The target is tRNA-specific adenosine deaminase from Staphylococcus aureus.

Target sequence: MTNDIYFMTLAIEEAKKAAQLGEVPIGAIITKDDEVIARAHNLRETLQQPTAHAEHIAIERAAKVLGSWRLEGCTLYVTLEPCVMCAGTIVMSRIPRVVYGADDPKGGCSGSLMNLLQQSNFNHRAIVDKGVLKEACSTLLTTFFKNLRANKKSTN

Starting minibinder sequence: EVELTLYNAKDENDVLAKLIFRPGSYILRDKNGKDTDVSGLSEKEIEKIISVMIELAADFEEYKLRIVDKDQ

Here is the predicted structure of the unmutated complex.
């Protein structure tokens, strides 16, 4: 029995904050010893930064909290399967466990297109637990893009 | 502690349901304010409650969902 539902719900709260900003609703939580040490949401459009993904921002914040680039003992909760950039950041930060909600068949590099988190040739591998609150996480994304298409048709 | 509140879009005080939880403790409050301890449900059943609340707010304009982390 794990606290994964609890922490993924906090990641969903972050995703909803992103949606309120007009960002793709992706949220992330980093825990250590079952305590939240960092949280973030997608800010790519807001900051005009290609690296301003929920996971990447959360990892940087956790590193500052711990005073270390090594996030040993941490778990990353993210509402969408990590992309190539964030999967690489996870490996480089030595995060031992990643939990994600929805699959990303078009861009996911943690089980869909490839699995960078469990590559035998890398010097670090994470435990990956997928599908926690999968339907809830997917609904946030599909609703966001449905609303985005509707607004695009009505304005231009 | 996290609270998920499903409420009437036209009246935020008109609450349909609230799920109040922390690790290992889940309380479901109905529209009449009655609390049911649902901590004994399986993880799949808890995930379904959460998913239904989110889907109702997403699919029906009558409902909105608020997620609040009471520890923040």
């Amino acid at each position: 029995m794990t606290n994964d539902i609890y922490f993924m719900t906090l990641a969903i709260e972050e995703a909803k904050k992103a949606a309120q900003l007009g960002e793709v609703p992706i949220g992330a939580i980093i825990t250590k010893d079952d305590e939240v040490i960092a949280r973030a949401h997608n800010l790519r459009e807001t900051l005009q930064q290609p690296t301003a993904h929920a996971e990447h921002i959360a990892i940087e914040r956790a590193a500052k909290v711990l005073g270390s680039w090594r996030l040993e003992g941490c778990t990353l909760y993210v509402t969408l399967e990590p992309c190539v950039m964030c999967a690489g950041t996870i490996v480089m930060s030595r995060i031992p466990r990643v939990v994600y909600g929805a699959d990303d068949p078009k861009g996911g590099c943690s089980g869909s297109l490839m699995n960078l988190l469990q590559q035998s040739n890398f010097n670090h591998r994470a435990i990956v637990d997928k599908g926690v609150l999968k339907e809830a996480c997917s609904t946030l994304l599909t609703t966001f893009f449905k609303n985005l298409r509707a607004n695009k048709k009505s304005t231009n | 502690e996290v609270e998920l509140t499903l409420y009437n879009a036209k009246d935020e005080n008109d609450v349909l349901a609230k799920l109040i939880f922390r690790p290992g403790s889940y309380i479901l409050r109905d529209k009449n304010g009655k609390d049911t301890d649902v901590s004994g449900l399986s993880e799949k059943e808890i995930e379904k409650i959460i998913s239904v609340m989110i889907e109702l707010a997403a699919d029906f304009e009558e409902y909105k969902l608020r997620i609040v982390d009471k520890d923040q």

All structures and binding effects described here are computed rather than measured.

The first variant carries the binder substitution A58→D, and predicted affinity falls steeply. In the parent, the best design so far, A58 lies on the binder's helix against target T143. With aspartate, the complex cannot be modelled reliably, probably because a charged group is costly to bury where a methyl group sat.

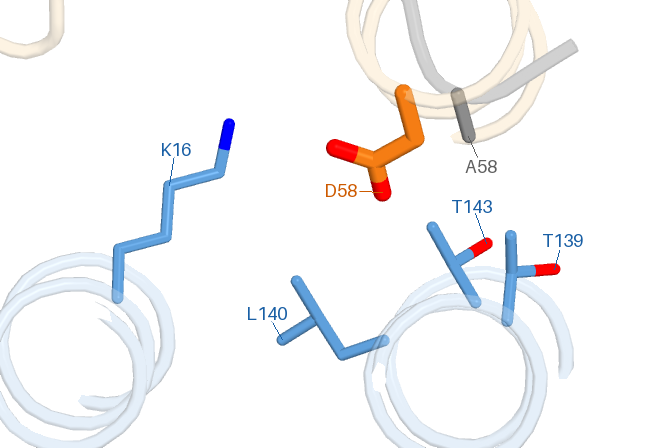
A58→D, with the old side chain in gray, the new one in orange and target K16, T139, L140 and T143 in blue. Each close-up shows one of several predicted models, with close polar atoms joined by dashes; only those that persist from model to model count as bonds in the text.

A58→N/L65→E underperforms the parent in silico by a wide margin. Besides the contact at A58, the parent has a backbone hydrogen bond from strand residue L65 to target K16. The variant has no dependable binding mode, and either polar replacement could be responsible.

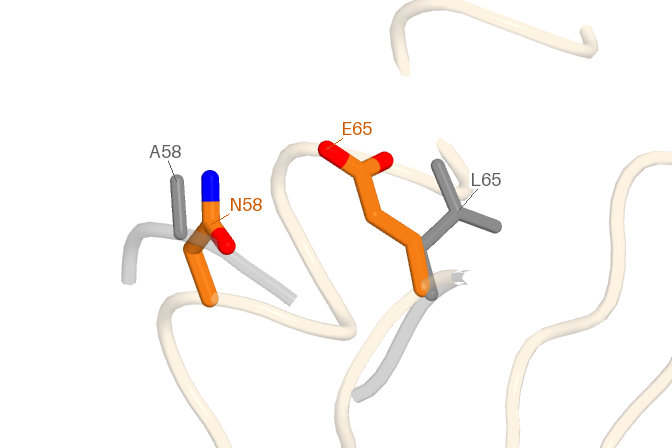
A58→N/L65→E, with the parent superimposed on the variant's pose.

With I50→H, predicted affinity falls. I50 extends from the binder's helix to target L133, and histidine leaves the binder's placement uncertain. A flat, polar ring is plausibly a poorer partner for leucine than an aliphatic side chain.

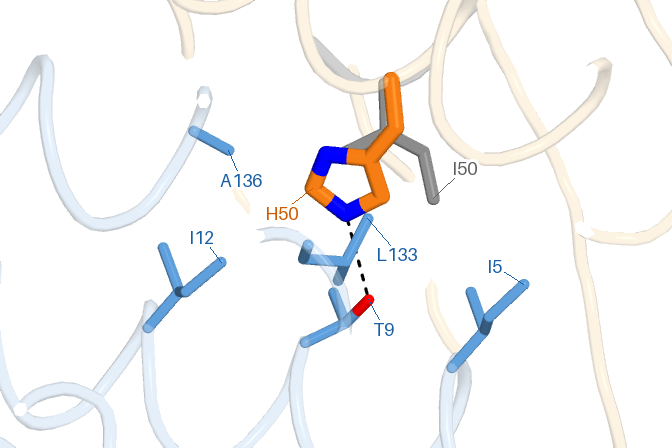
I50→H beside target I5, T9, I12, L133 and A136.

E43→I underperforms in silico. On the helix, glutamate touches target M1 and I5, whereas isoleucine keeps only I5. Some contacts form elsewhere, but binder I46 leaves target I5 and binder E47 loses its hydrogen bond to the backbone of target L133, suggesting that the helix sits less well.

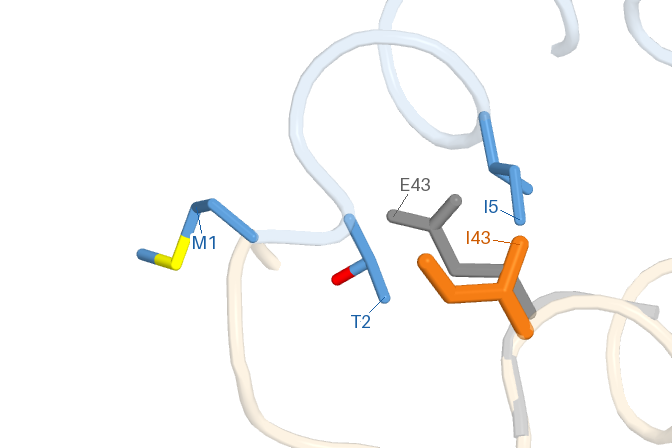
E43→I near target M1, T2 and I5.

Predicted affinity also falls with R22→M. Both side chains only graze target Y6 from this strand position, so local contacts do not explain the result. The effect may be indirect, since binder I46, E47 and I54 each lose a contact.

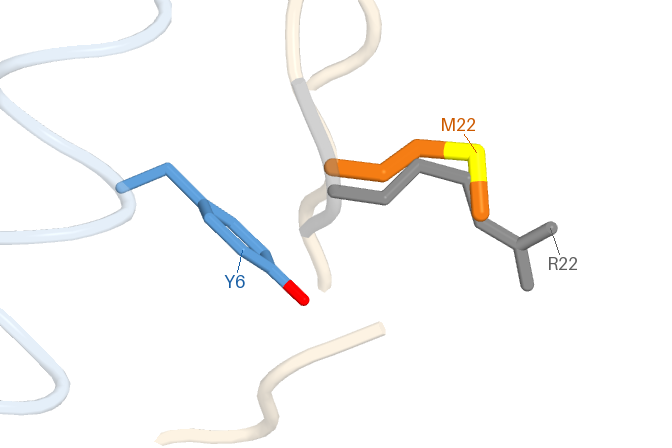
R22→M next to target Y6.

The V68→N variant underperforms the parent in silico. This strand residue gives up a marginal contact with target E13, while binder E1 and E47 lose hydrogen bonds to the target. Valine favors strand geometry more than asparagine does, so its role may be structural.

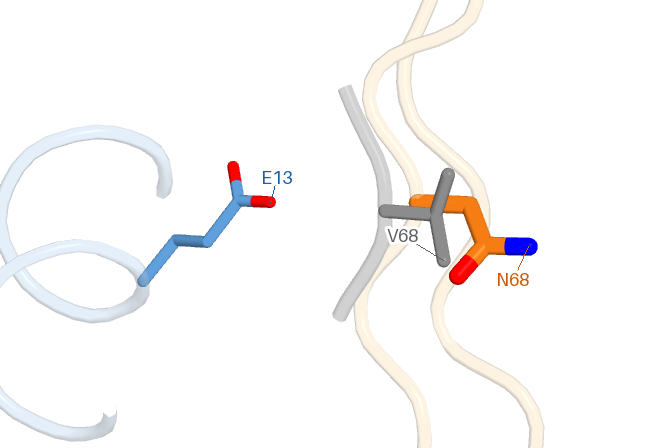
V68→N next to target E13.

I67→A makes predicted affinity fall sharply. From the same strand, isoleucine rests against target E13 and K16, whose charged tips sit on hydrocarbon stems. Alanine is probably too short to cover those stems, and no reliable complex emerges.

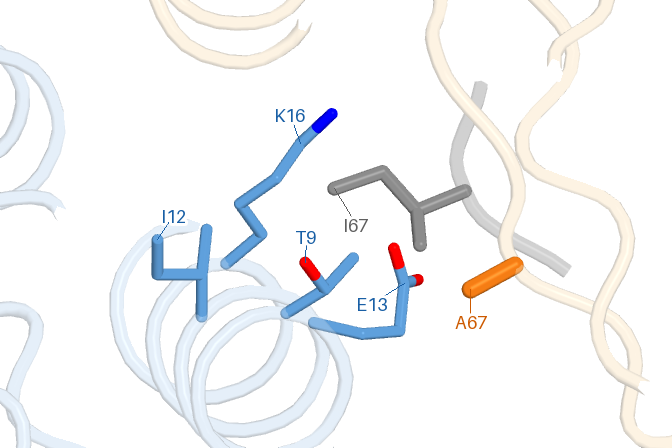
I67→A facing target T9, I12, E13 and K16.

F21→D greatly underperforms in silico. The parent's phenylalanine projects from a strand onto target Y6 and T9, while the variant cannot be placed with confidence. Covering this patch with a carboxylate would likely strip away its water without supplying a compensating charge.

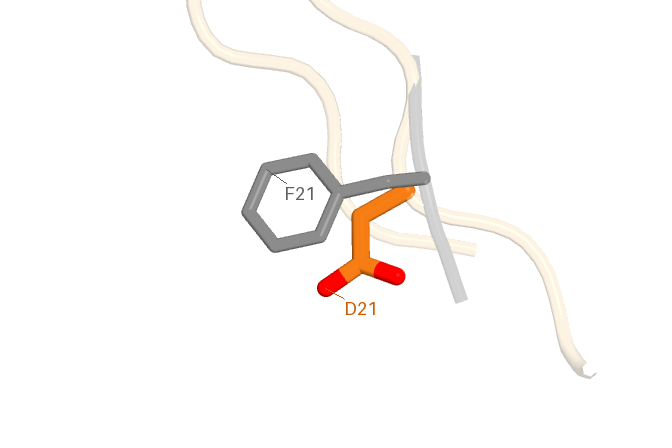
F21→D, with the parent overlaid on the variant's pose.

With S39→T/E43→D, predicted affinity rises, and this variant becomes the parent. Binder loop residue 39, previously without a steady contact, now brushes target M1. On the helix, the shorter D43 keeps target I5 but releases M1. A compact acidic residue may suit this spot, although the two substitutions cannot be credited separately.

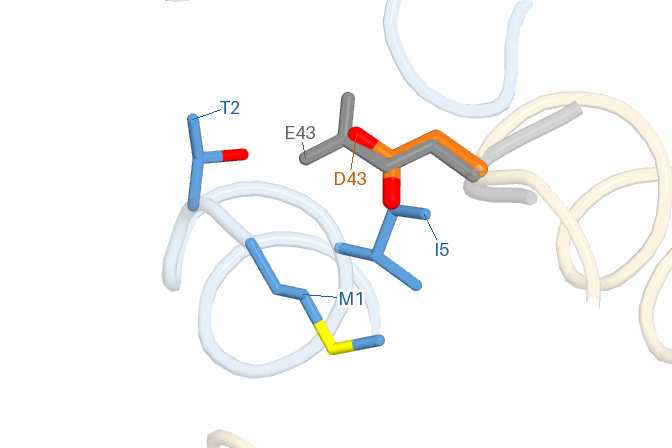
E43→D near target M1, T2 and I5.

F21→V outperforms the new parent in silico and is carried forward. Valine retains target Y6 and gives up T9, which binder V2 now touches. Binder Y26 also reaches target I5, although some other contacts lapse. Taken with the aspartate result, this suggests that position 21 needs nonpolar character more than an aromatic ring.

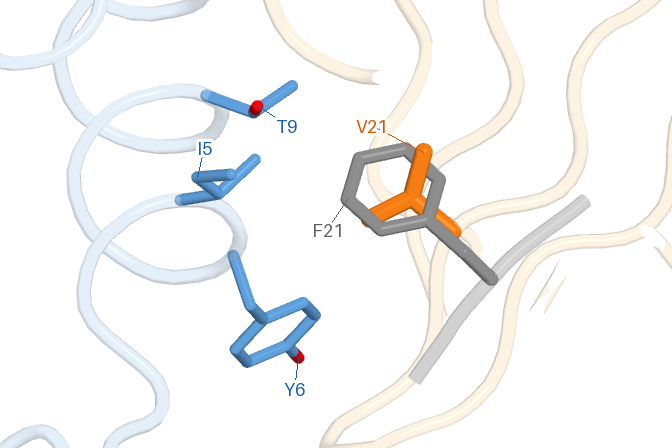
F21→V beside target I5, Y6 and T9.

K48→Y/S51→Q leaves predicted affinity essentially unchanged, so the parent stays. Both helix positions lie near target E135. Tyrosine loses lysine's faint contact with it, and glutamine replaces serine's hydrogen bond with packing. Either these interactions matter little or the changes offset one another.

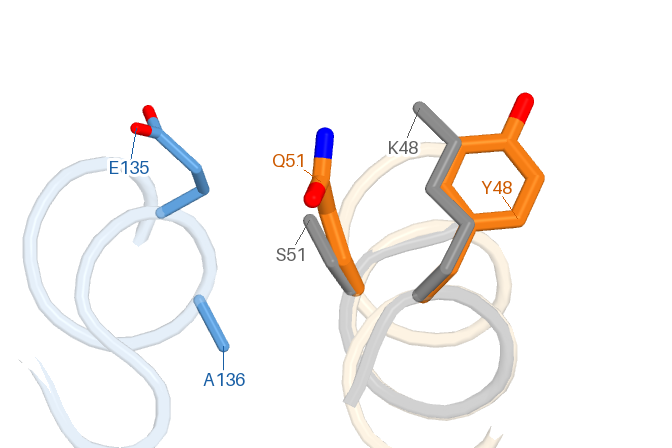
K48→Y/S51→Q near target E135 and A136.

Predicted affinity falls heavily with L65→D. In the current parent, leucine only skims target K16. Aspartate instead touches target R149 and forms a salt bridge with K153, while the binder shifts and loses packing from V2, I46 and I54 onto target Y6, I5 and A136, respectively. The new ion pair apparently cannot make up for that loss.

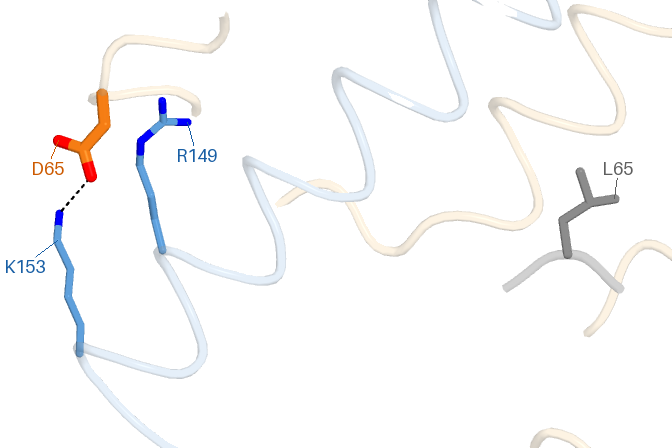
L65→D near target R149 and K153, with the parent overlaid on the variant's pose.

Y26→I/E55→R underperforms in silico. On the helix, arginine turns a like-charge encounter with target E135 into a salt bridge. Meanwhile, binder strand residue 26 stops packing against target I5 and merely grazes T2. The lost packing may outweigh the better charge match, but neither substitution is tested alone.

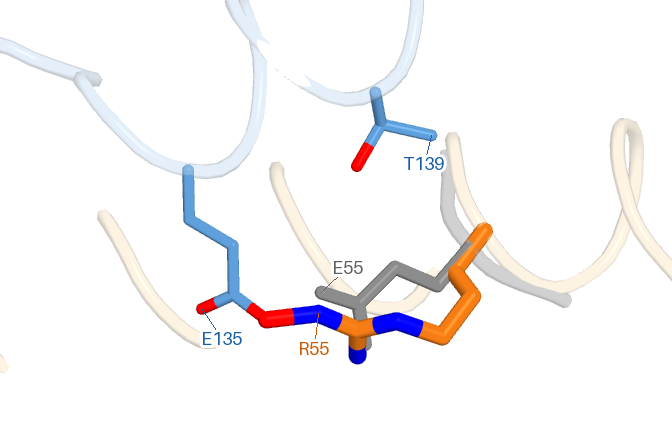
E55→R beside target E135 and T139.

For D43→F/D69→R, the fall in predicted affinity is large. In the parent, D43 touches target I5, and strand residue D69 lies against target L10 and forms a salt bridge with R39. The variant yields no trustworthy complex. Repulsion between arginines is a plausible cause, as is the bulky ring at binder position 43.

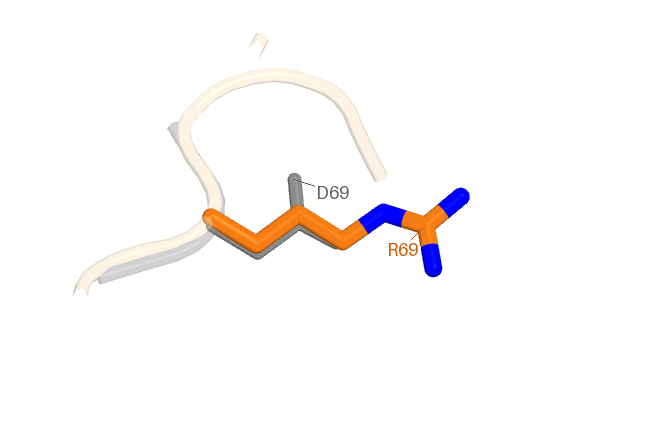
D69→R, with the parent superimposed on the variant's pose.

I50→R/V68→R underperforms severely in silico. It puts long, charged side chains where the parent packs against target L133 and brushes E13, and the binding mode becomes uncertain. This fits the earlier losses with polar residues at both positions, without showing which matters more.

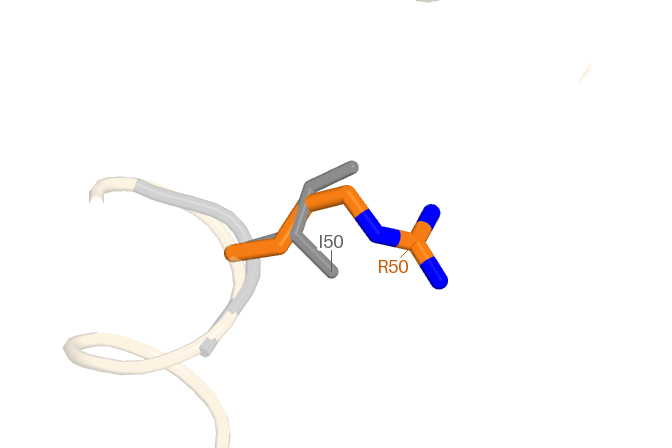
I50→R, with the parent overlaid on the variant's pose.

Predicted affinity rises with E55→K, which joins the parent. Glutamate sits against target T139 but close to the negative charge of E135. Lysine touches T139 only lightly, and binder I54 regains its contact with target I12. Since K55 forms no salt bridge, relief of repulsion is the likelier explanation. Arginine may have offered the same relief, masked by the accompanying Y26→I.

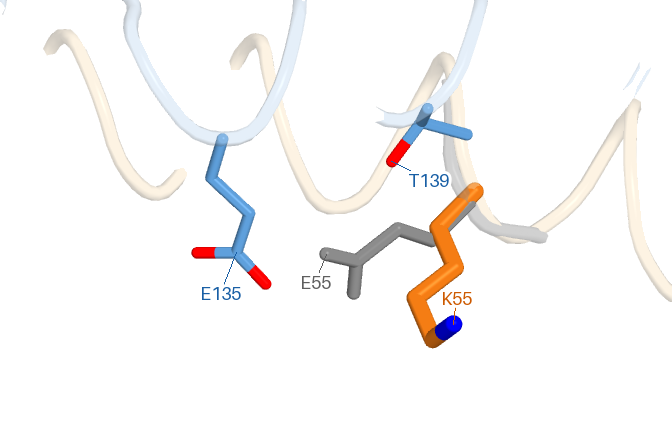
E55→K beside target E135 and T139.

I46→W underperforms the parent in silico by a large margin. Isoleucine on the helix packs against target I5, which tryptophan scarcely touches despite its size. Binder V2, P23 and Y26 also lose contacts with target T9, Y6 and I5, respectively, suggesting that the ring disturbs the surrounding fit.

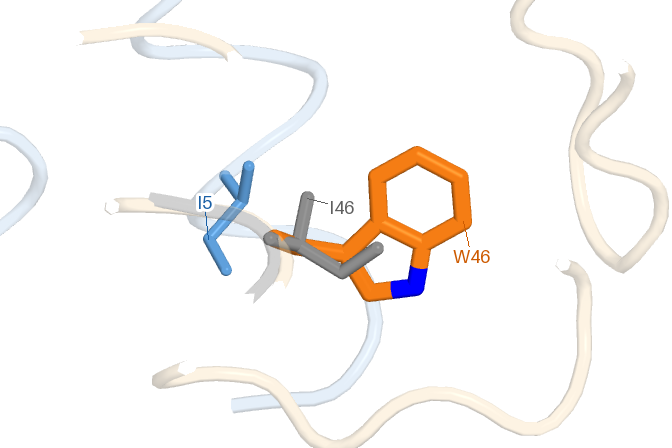
I46→W next to target I5.

The best design overall carries F21→V/S39→T/E43→D/E55→K. It far outperforms the starting design in silico, and its interface is predicted with confidence.

Final sequence: EVELTLYNAKDENDVLAKLIVRPGSYILRDKNGKDTDVTGLSDKEIEKIISVMIKLAADFEEYKLRIVDKDQ

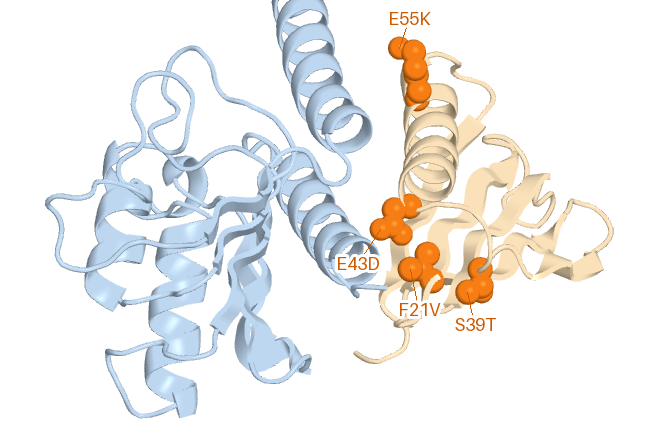
The final complex, with the target in pale blue, the binder in pale orange and side chains that differ from the start as orange spheres.

Against this target, the predictions favor a binder surface of well-fitted nonpolar side chains. On the binder's helix, I46 meets target I5, I50 meets L133, I54 meets I12, A136 and T139, and the small A58 meets T143. From the binder's strands, V2 and V21 cover target Y6, Y26 adds to the packing on I5, and I67 spans E13 and K16. Size needs to match the site: valine is preferred to phenylalanine at binder position 21, and isoleucine to tryptophan at 46 and to alanine at 67.

Around this core, the predictions favor compatible charges, with lysine rather than glutamate at binder position 55 near target E135 and, less certainly, binder D69 opposite target R39. Binder T39 and D43 are favored as a pair, while positions 48 and 51 tolerate some change. The predictions argue against acidic residues at binder positions 21, 58 and 65, polar ones at 50, and the assumption that lightly contacting residues such as binder R22 and V68 are free to vary.